Client: The target is the cyanophage baseplate Pam3 plug gp18 domain-containing protein.

Target sequence: MDYEIPLNFGNQKFNIKLGTTQYKLQLIYRAEQWYLDIFDNAENPLIAGLPMLVGDNLLVQHQHIIKGALYVLNTNEDESQTFSDLSTRIKLFWSDT

Starting minibinder: GVRIASIRLVPTAEGKMRIMVVLEDDDGNFVLPTYQWEVPDPDDVEIKDLAARELIAIVREELQ

The two are predicted to dock like this:
Amino acid sequence: MDYEIPLNFGNQKFNIKLGTTQYKLQLIYRAEQWYLDIFDNAENPLIAGLPMLVGDNLLVQHQHIIKGALYVLNTNEDESQTFSDLSTRIKLFWSDT
Amino acid sequence: GVRIASIRLVPTAEGKMRIMVVLEDDDGNFVLPTYQWEVPDPDDVEIKDLAARELIAIVREELQ
């Protein structure tokens, strides 16, 4: 199942349960791109600086850290990213399969 | 338990709106899934309000 992660407008940090594990996610816009940081429940960084790019599972090279998948949807034709695109044109999905 | 954390009106890329109900656990973690409906007429305030009330009612029933 693919589940939409509930993103707000702007830079953000929030706690979320993905599968059975609690994480803190951070979304930051810089250098004309959105980036995802993932922390554990104790705020230790697990994975930092994942570019929010459309394509394969963002976690493909990080399976030893987080089991599961994160996917980006971007409805801009050229896959460009602006600050206001987060939650509207740019979405993040968790997949447990 | 699980409760409603927030109800959001989220614009879509096509200039429409969707209503999103976000859930959380007792520790304040967001939990999936979210519940959401697209609003077919975003300029009609009564249709938006009805759609929101219906979705909230469905979610509350699911959480019972």
């Amino acid at each position: 199942m693919d589940y939409e992660i509930p993103l707000n407008f702007g830079n953000q940090k929030f706690n979320i349960k993905l599968g059975t594990t609690q994480y803190k996610l951070q979304l930051i816009y810089r250098a004309e791109q959105w980036y995802l940081d993932i922390f554990d429940n104790a705020e230790n960084p697990l994975i930092a600086g994942l570019p929010m790019l459309v394509g394969d599972n963002l976690l493909v090279q990080h399976q030893h850290i987080i089991k599961g998948a994160l996917y980006v949807l971007n409805t801009n034709e050229d896959e460009s990213q602006t600050f206001s695109d987060l939650s509207t044109r740019i979405k993040l999905f968790w997949s447990d399969t | 338990g699980v409760r409603i954390a927030s109800i959001r009106l989220v614009p879509t890329a096509e200039g429409k709106m969707r209503i999103m109900v976000v859930l959380e656990d007792d520790d304040g973690n967001f939990v999936l899934p979210t519940y959401q409906w697209e609003v077919p007429d975003p300029d009609d305030v009564e249709i938006k309000d009805l759609a929101a009330r219906e979705l909230i009612a469905i979610v509350r029933e699911e959480l019972q």

Consultant: All the structures and binding effects discussed here are computed predictions, not measurements.

Client: The first trial changes the binder's valine 31 to aspartate. What happens?

Consultant: Predicted affinity falls sharply. Val31 sits in a loop and only grazes the target's Lys17. An acid might seem a good partner for lysine, yet the variant has no reliable bound arrangement. That faint original contact doesn't explain so large a loss.

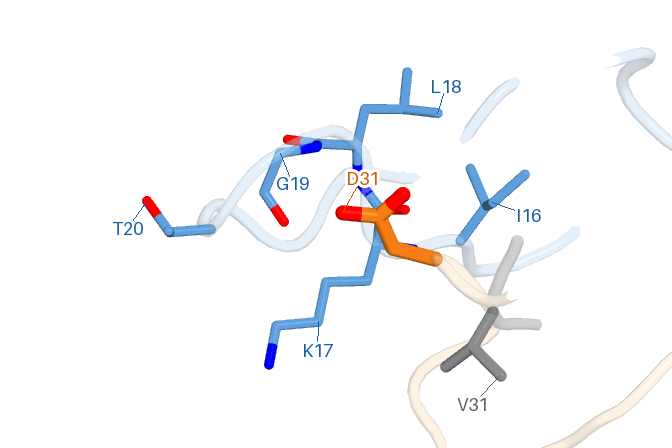
Valine 31 to aspartate, overlaid on the earlier pose near target Ile16, Lys17 and Leu18, with the old side chain gray, the new one orange and target residues blue. Throughout, dashed lines are the polar contacts of just the one model drawn; the discussion ignores those that don't recur across predictions.

Client: What about proline 11 to serine, in the first strand?

Consultant: It is predicted to be neutral. Pro11 rests against the target's Thr88, while Ser11 instead makes a backbone hydrogen bond to target Lys91. One contact may offset the other, and proline stays.

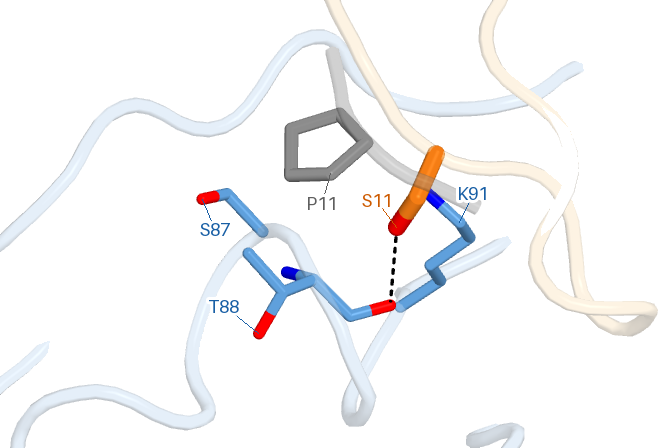
Proline 11 to serine, with the old binder overlaid on the new pose, near target Ser87, Thr88 and Lys91.

Client: And arginine 8 to leucine, arginine 18 to leucine and aspartate 27 to alanine together?

Consultant: The set is predicted to be tolerated, without gain, and isn't kept. Binder Arg8 gives up hydrogen bonds to the target's Pro6 backbone and Asn8. Binder Arg18 loses its salt bridge to target Glu4 and its bond to the Ser87 backbone, binder Gln36 also releases Glu4, and position 27 stops brushing target Gln22. Compensation may come from removing a positive charge near target Lys91, and from new packing of binder Val10 and Met20 against target Thr88 and Glu4, respectively.

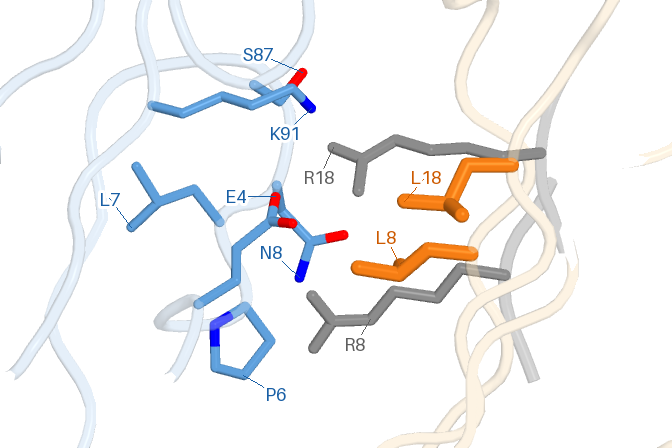
Arginines 8 and 18 to leucine, with target Glu4, Pro6, Asn8, Ser87 and Lys91.

Client: How does phenylalanine 30 to lysine fare, in the third strand?

Consultant: It scores level with the working design. Lysine loses the ring's contact with target Pro6 but still lies against Phe14 and Ile16, and keeps the backbone hydrogen bonds to Asn15 and Lys17. Among other shifts, binder Asp25 gains a salt bridge to target Lys17, while binder Arg8 loses its bond to Pro6. Phenylalanine stays.

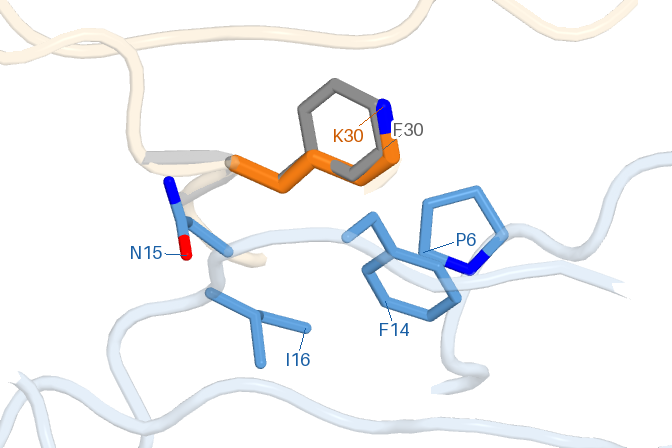
Phenylalanine 30 to lysine, beside target Pro6, Phe14, Asn15 and Ile16.

Client: What does valine 31 to glutamate do?

Consultant: It is predicted to be severely damaging. As with aspartate, a light touch on target Lys17 gives way to no dependable placement of the binder. Perhaps this loop tolerates negative charge poorly, or needs valine's shape.

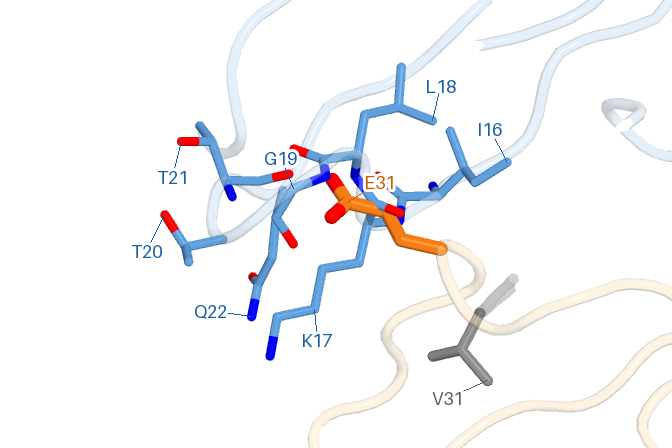
Valine 31 to glutamate, overlaid on the earlier pose, with target residues Ile16 through Gln22.

Client: And aspartate 25 to tyrosine, in the second strand?

Consultant: That is predicted to diminish binding greatly. Asp25 lies just within reach of target Lys17, and with tyrosine the complex cannot be modelled confidently. Lost charge attraction or added bulk could be responsible.

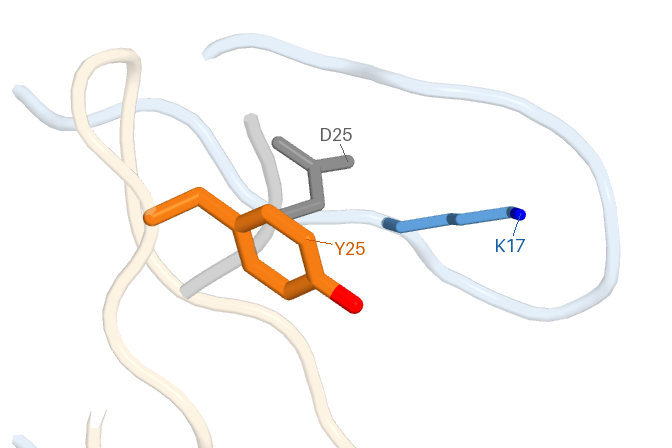
Aspartate 25 to tyrosine, near target Lys17.

Client: Suppose we change phenylalanine 30 to alanine?

Consultant: Predicted affinity holds about steady, so the working design stands. Alanine no longer reaches target Pro6 or Phe14, but retains the Ile16 contact and the backbone bonds to Asn15 and Lys17. Together with the lysine result, this suggests that strand pairing matters more here than the ring.

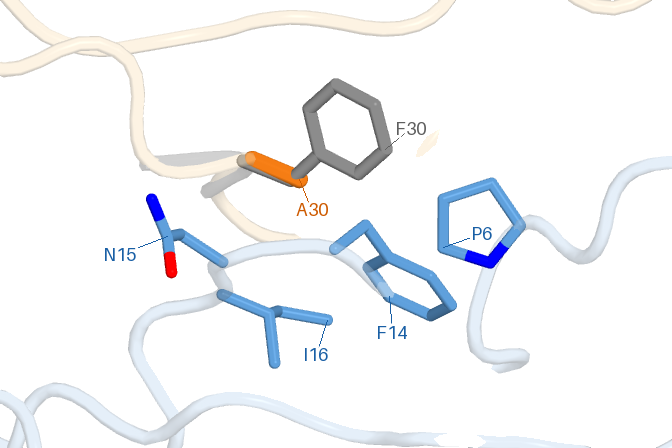
Phenylalanine 30 to alanine, with target Pro6, Phe14, Asn15 and Ile16.

Client: What about alanine 13 to proline, in a loop?

Consultant: It is predicted to be beneficial and enters the working design. Alanine only skims target Thr75 and Arg89, whereas proline settles against Arg89, although binder Thr34 loses contact with target Pro6. Proline's ring may both add packing surface and stiffen the loop.

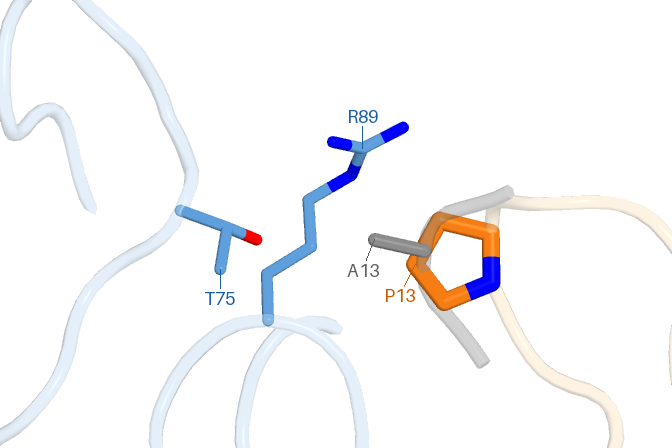
Alanine 13 to proline, near target Thr75 and Arg89.

Client: How about valine 10 to threonine, asparagine 29 to valine and alanine 52 to threonine?

Consultant: Predicted affinity rises, and all three are carried forward. In the third strand, Val29 keeps asparagine's contacts with target Asn15, Ile16 and Gln22 and adds Lys17. Binder Thr34 regains target Pro6. Binder Thr10 merely brushes target Thr88, and Thr52, in the binder's helix, has no lasting contact. Valine's liking for strands may help, but no change is isolated here.

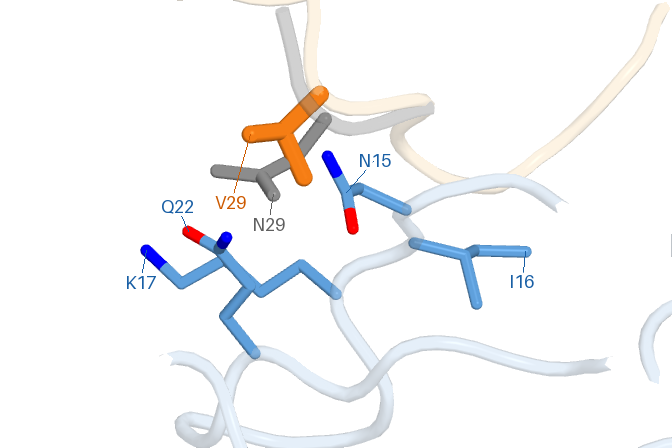
Asparagine 29 to valine, against target Asn15, Ile16, Lys17 and Gln22.

Client: And proline 13 to tyrosine, arginine 18 to tryptophan and threonine 34 to glutamate?

Consultant: This trial scores far below the working design. The original residues engage the target's Arg89, Glu4 and Pro6, respectively, and the variant finds no convincing fit. Two bulky rings and an acid may disrupt those contacts, though the blame can't be divided.

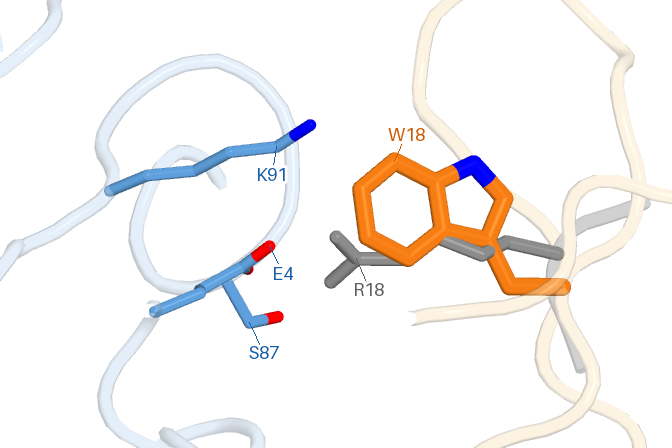
Arginine 18 to tryptophan, overlaid on the earlier pose, with target Glu4, Ser87 and Lys91.

Client: What comes of arginine 8 to isoleucine, valine 22 to methionine and valine 31 to leucine?

Consultant: They are predicted to be strongly deleterious together. In the working design, Arg8 bonds to the target backbone at Pro6 and Leu7, Val22 leans on that same proline, and Val31 grazes target Lys17. The variant's placement is too uncertain to read contacts from. Lost hydrogen bonds, crowding or a disturbed loop are all possible causes.

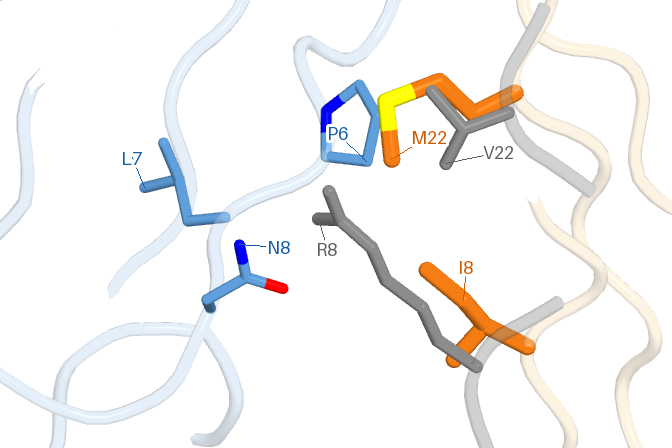
Arginine 8 to isoleucine and valine 22 to methionine, near target Pro6, Leu7 and Asn8.

Client: What about phenylalanine 30 to arginine, threonine 34 to valine and leucine 50 to alanine?

Consultant: Predicted affinity falls. Arg30 keeps the strand pairing and the packing against target Phe14 and Ile16, and bonds to the Pro6 backbone, while binder Arg8 loses its own bond there. Binder Val34 still meets Pro6. Position 50, in the binder's helix, has no stable target contact either way, so shrinking it might weaken the fold instead. The trial can't separate these effects.

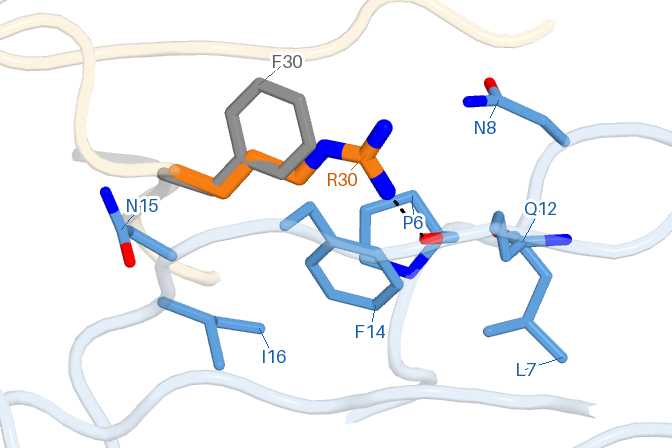
Phenylalanine 30 to arginine, with target Pro6, Phe14, Asn15 and Ile16.

Client: And arginine 8 to phenylalanine, phenylalanine 30 to tyrosine and threonine 34 to serine?

Consultant: The combination is predicted to diminish binding drastically. All three original residues contact target Pro6, and no trustworthy complex emerges with their replacements. Disturbing several neighbours of that proline at once may be too much.

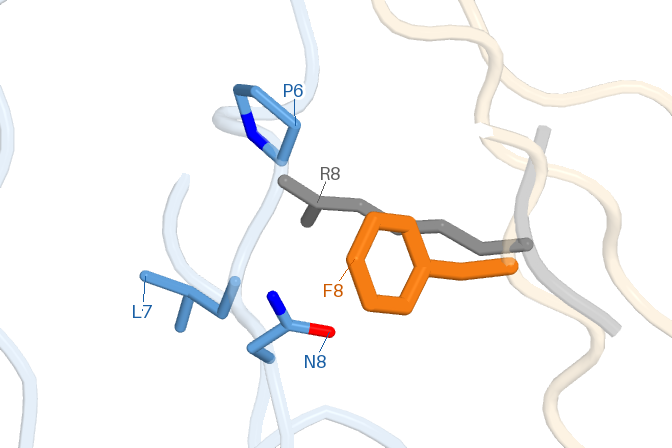
Arginine 8 to phenylalanine, overlaid on the earlier pose, beside target Pro6, Leu7 and Asn8.

Client: How does threonine 10 to leucine do, in the first strand?

Consultant: It is predicted to be neutral, and threonine stays. Leucine trades a glancing contact with target Thr88 for packing against Phe9. Binder Pro11 also reaches Phe9, and binder Pro13 reaches Thr88, but the added contact brings no evident advantage.

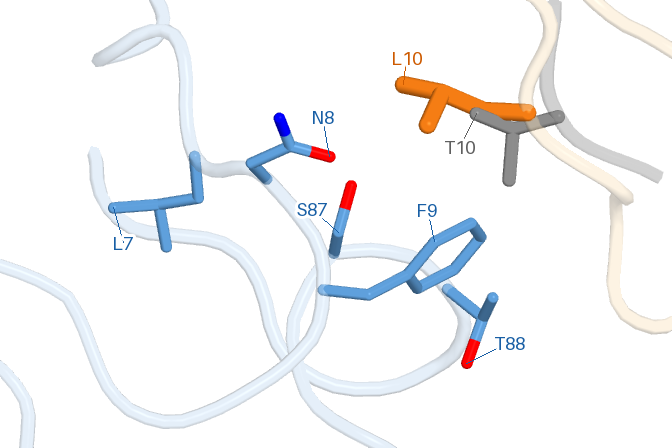
Threonine 10 to leucine, near target Phe9, Ser87 and Thr88.

Client: What about leucine 32 to tryptophan, in a loop?

Consultant: Predicted affinity falls steeply. Leu32 fits a hydrophobic patch formed by target Tyr3, Ile16 and Trp94. Tryptophan adds contacts with target Glu4 and Ile5 and a bond to the Lys17 backbone, but loses Trp94, and binder Pro33 comes off Tyr3. The larger ring probably fits this patch poorly.

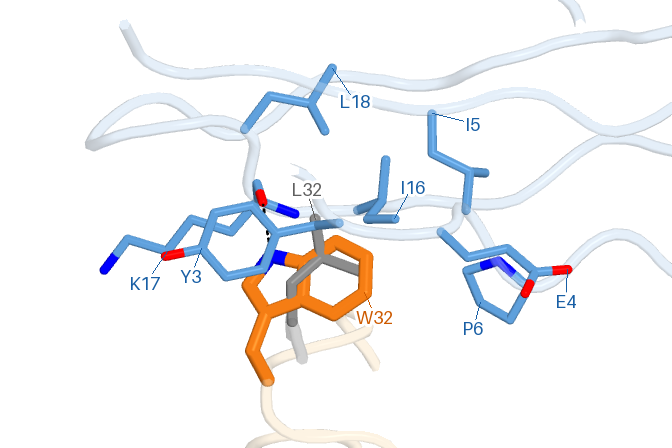
Leucine 32 to tryptophan, among target Tyr3, Glu4, Ile5, Ile16 and Lys17.

Client: And tryptophan 37 to threonine, in the fourth strand?

Consultant: It is predicted to be advantageous and joins the working design. Neither residue contacts the target consistently, so the interface doesn't explain the gain. Threonine may simply suit the binder's own strand.

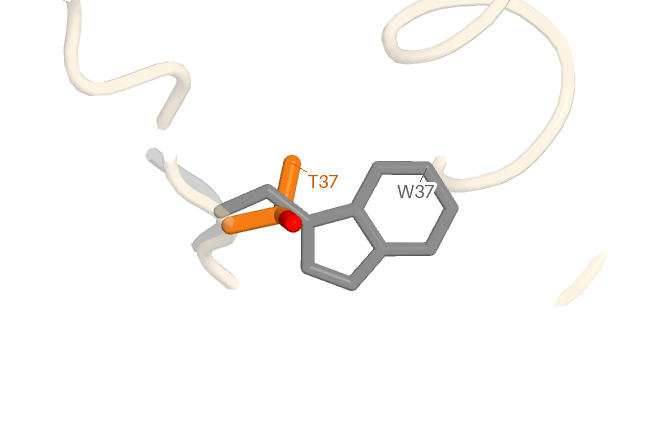
Tryptophan 37 to threonine, with no target residue close enough to draw.

Client: What happens with valine 29 to glutamate?

Consultant: It scores below the working design. Glutamate keeps contact with target Asn15 and Gln22 and adds a hydrogen bond to Gln22, but loses Ile16. Both asparagine and valine reach Ile16, which suggests that this packing is worth more than the new bond.

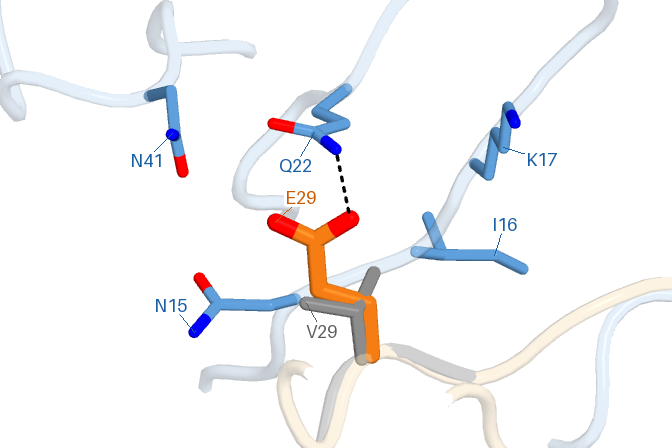
Valine 29 to glutamate, beside target Asn15, Ile16, Lys17 and Gln22.

Client: Which design comes out best overall?

Consultant: The one combining valine 10 to threonine, alanine 13 to proline, asparagine 29 to valine, tryptophan 37 to threonine and alanine 52 to threonine. Its predicted binding is far above the starting design's, and its interface is modelled with confidence.

Its sequence: GVRIASIRLTPTPEGKMRIMVVLEDDDGVFVLPTYQTEVPDPDDVEIKDLATRELIAIVREELQ

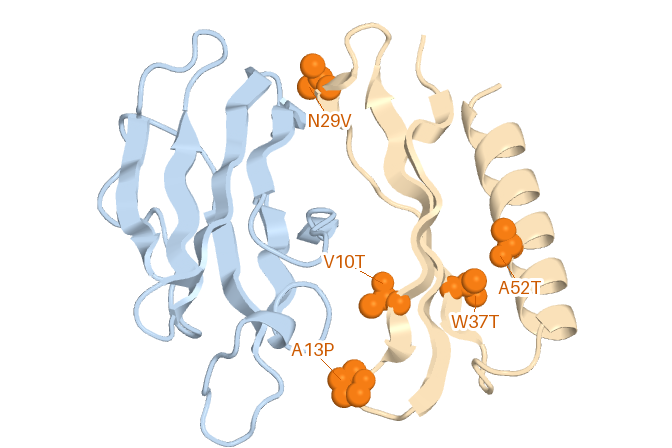
The whole final complex, with the target pale blue, the binder pale orange and side chains that differ from the start as orange spheres.

Client: So what does this target want from a binder?

Consultant: The predictions favor a strand whose backbone pairs with target Asn15 and Lys17 through binder position 30, where phenylalanine, lysine and alanine all serve. Beside it, they favor a residue at 29 that reaches target Ile16, such as valine, and leucine at 32 for the patch of target Tyr3, Ile16 and Trp94, with binder Pro33 also against Tyr3. Proline at 13 suits target Arg89.

The best design surrounds target Pro6 with binder Met20, Val22, Phe30 and Thr34, while binder Arg8 bonds to the target backbone there. Binder Arg18 and Gln36 give target Glu4 polar partners, although one variant tolerates leucine in place of both arginines.

The predictions argue against acids at binder positions 29 and 31, tyrosine at 25 and tryptophan at 32, and, less specifically, against replacing several residues around target Pro6 at once. Overall, they favor preserved backbone pairing and snug packing over larger side chains that merely touch more of the target.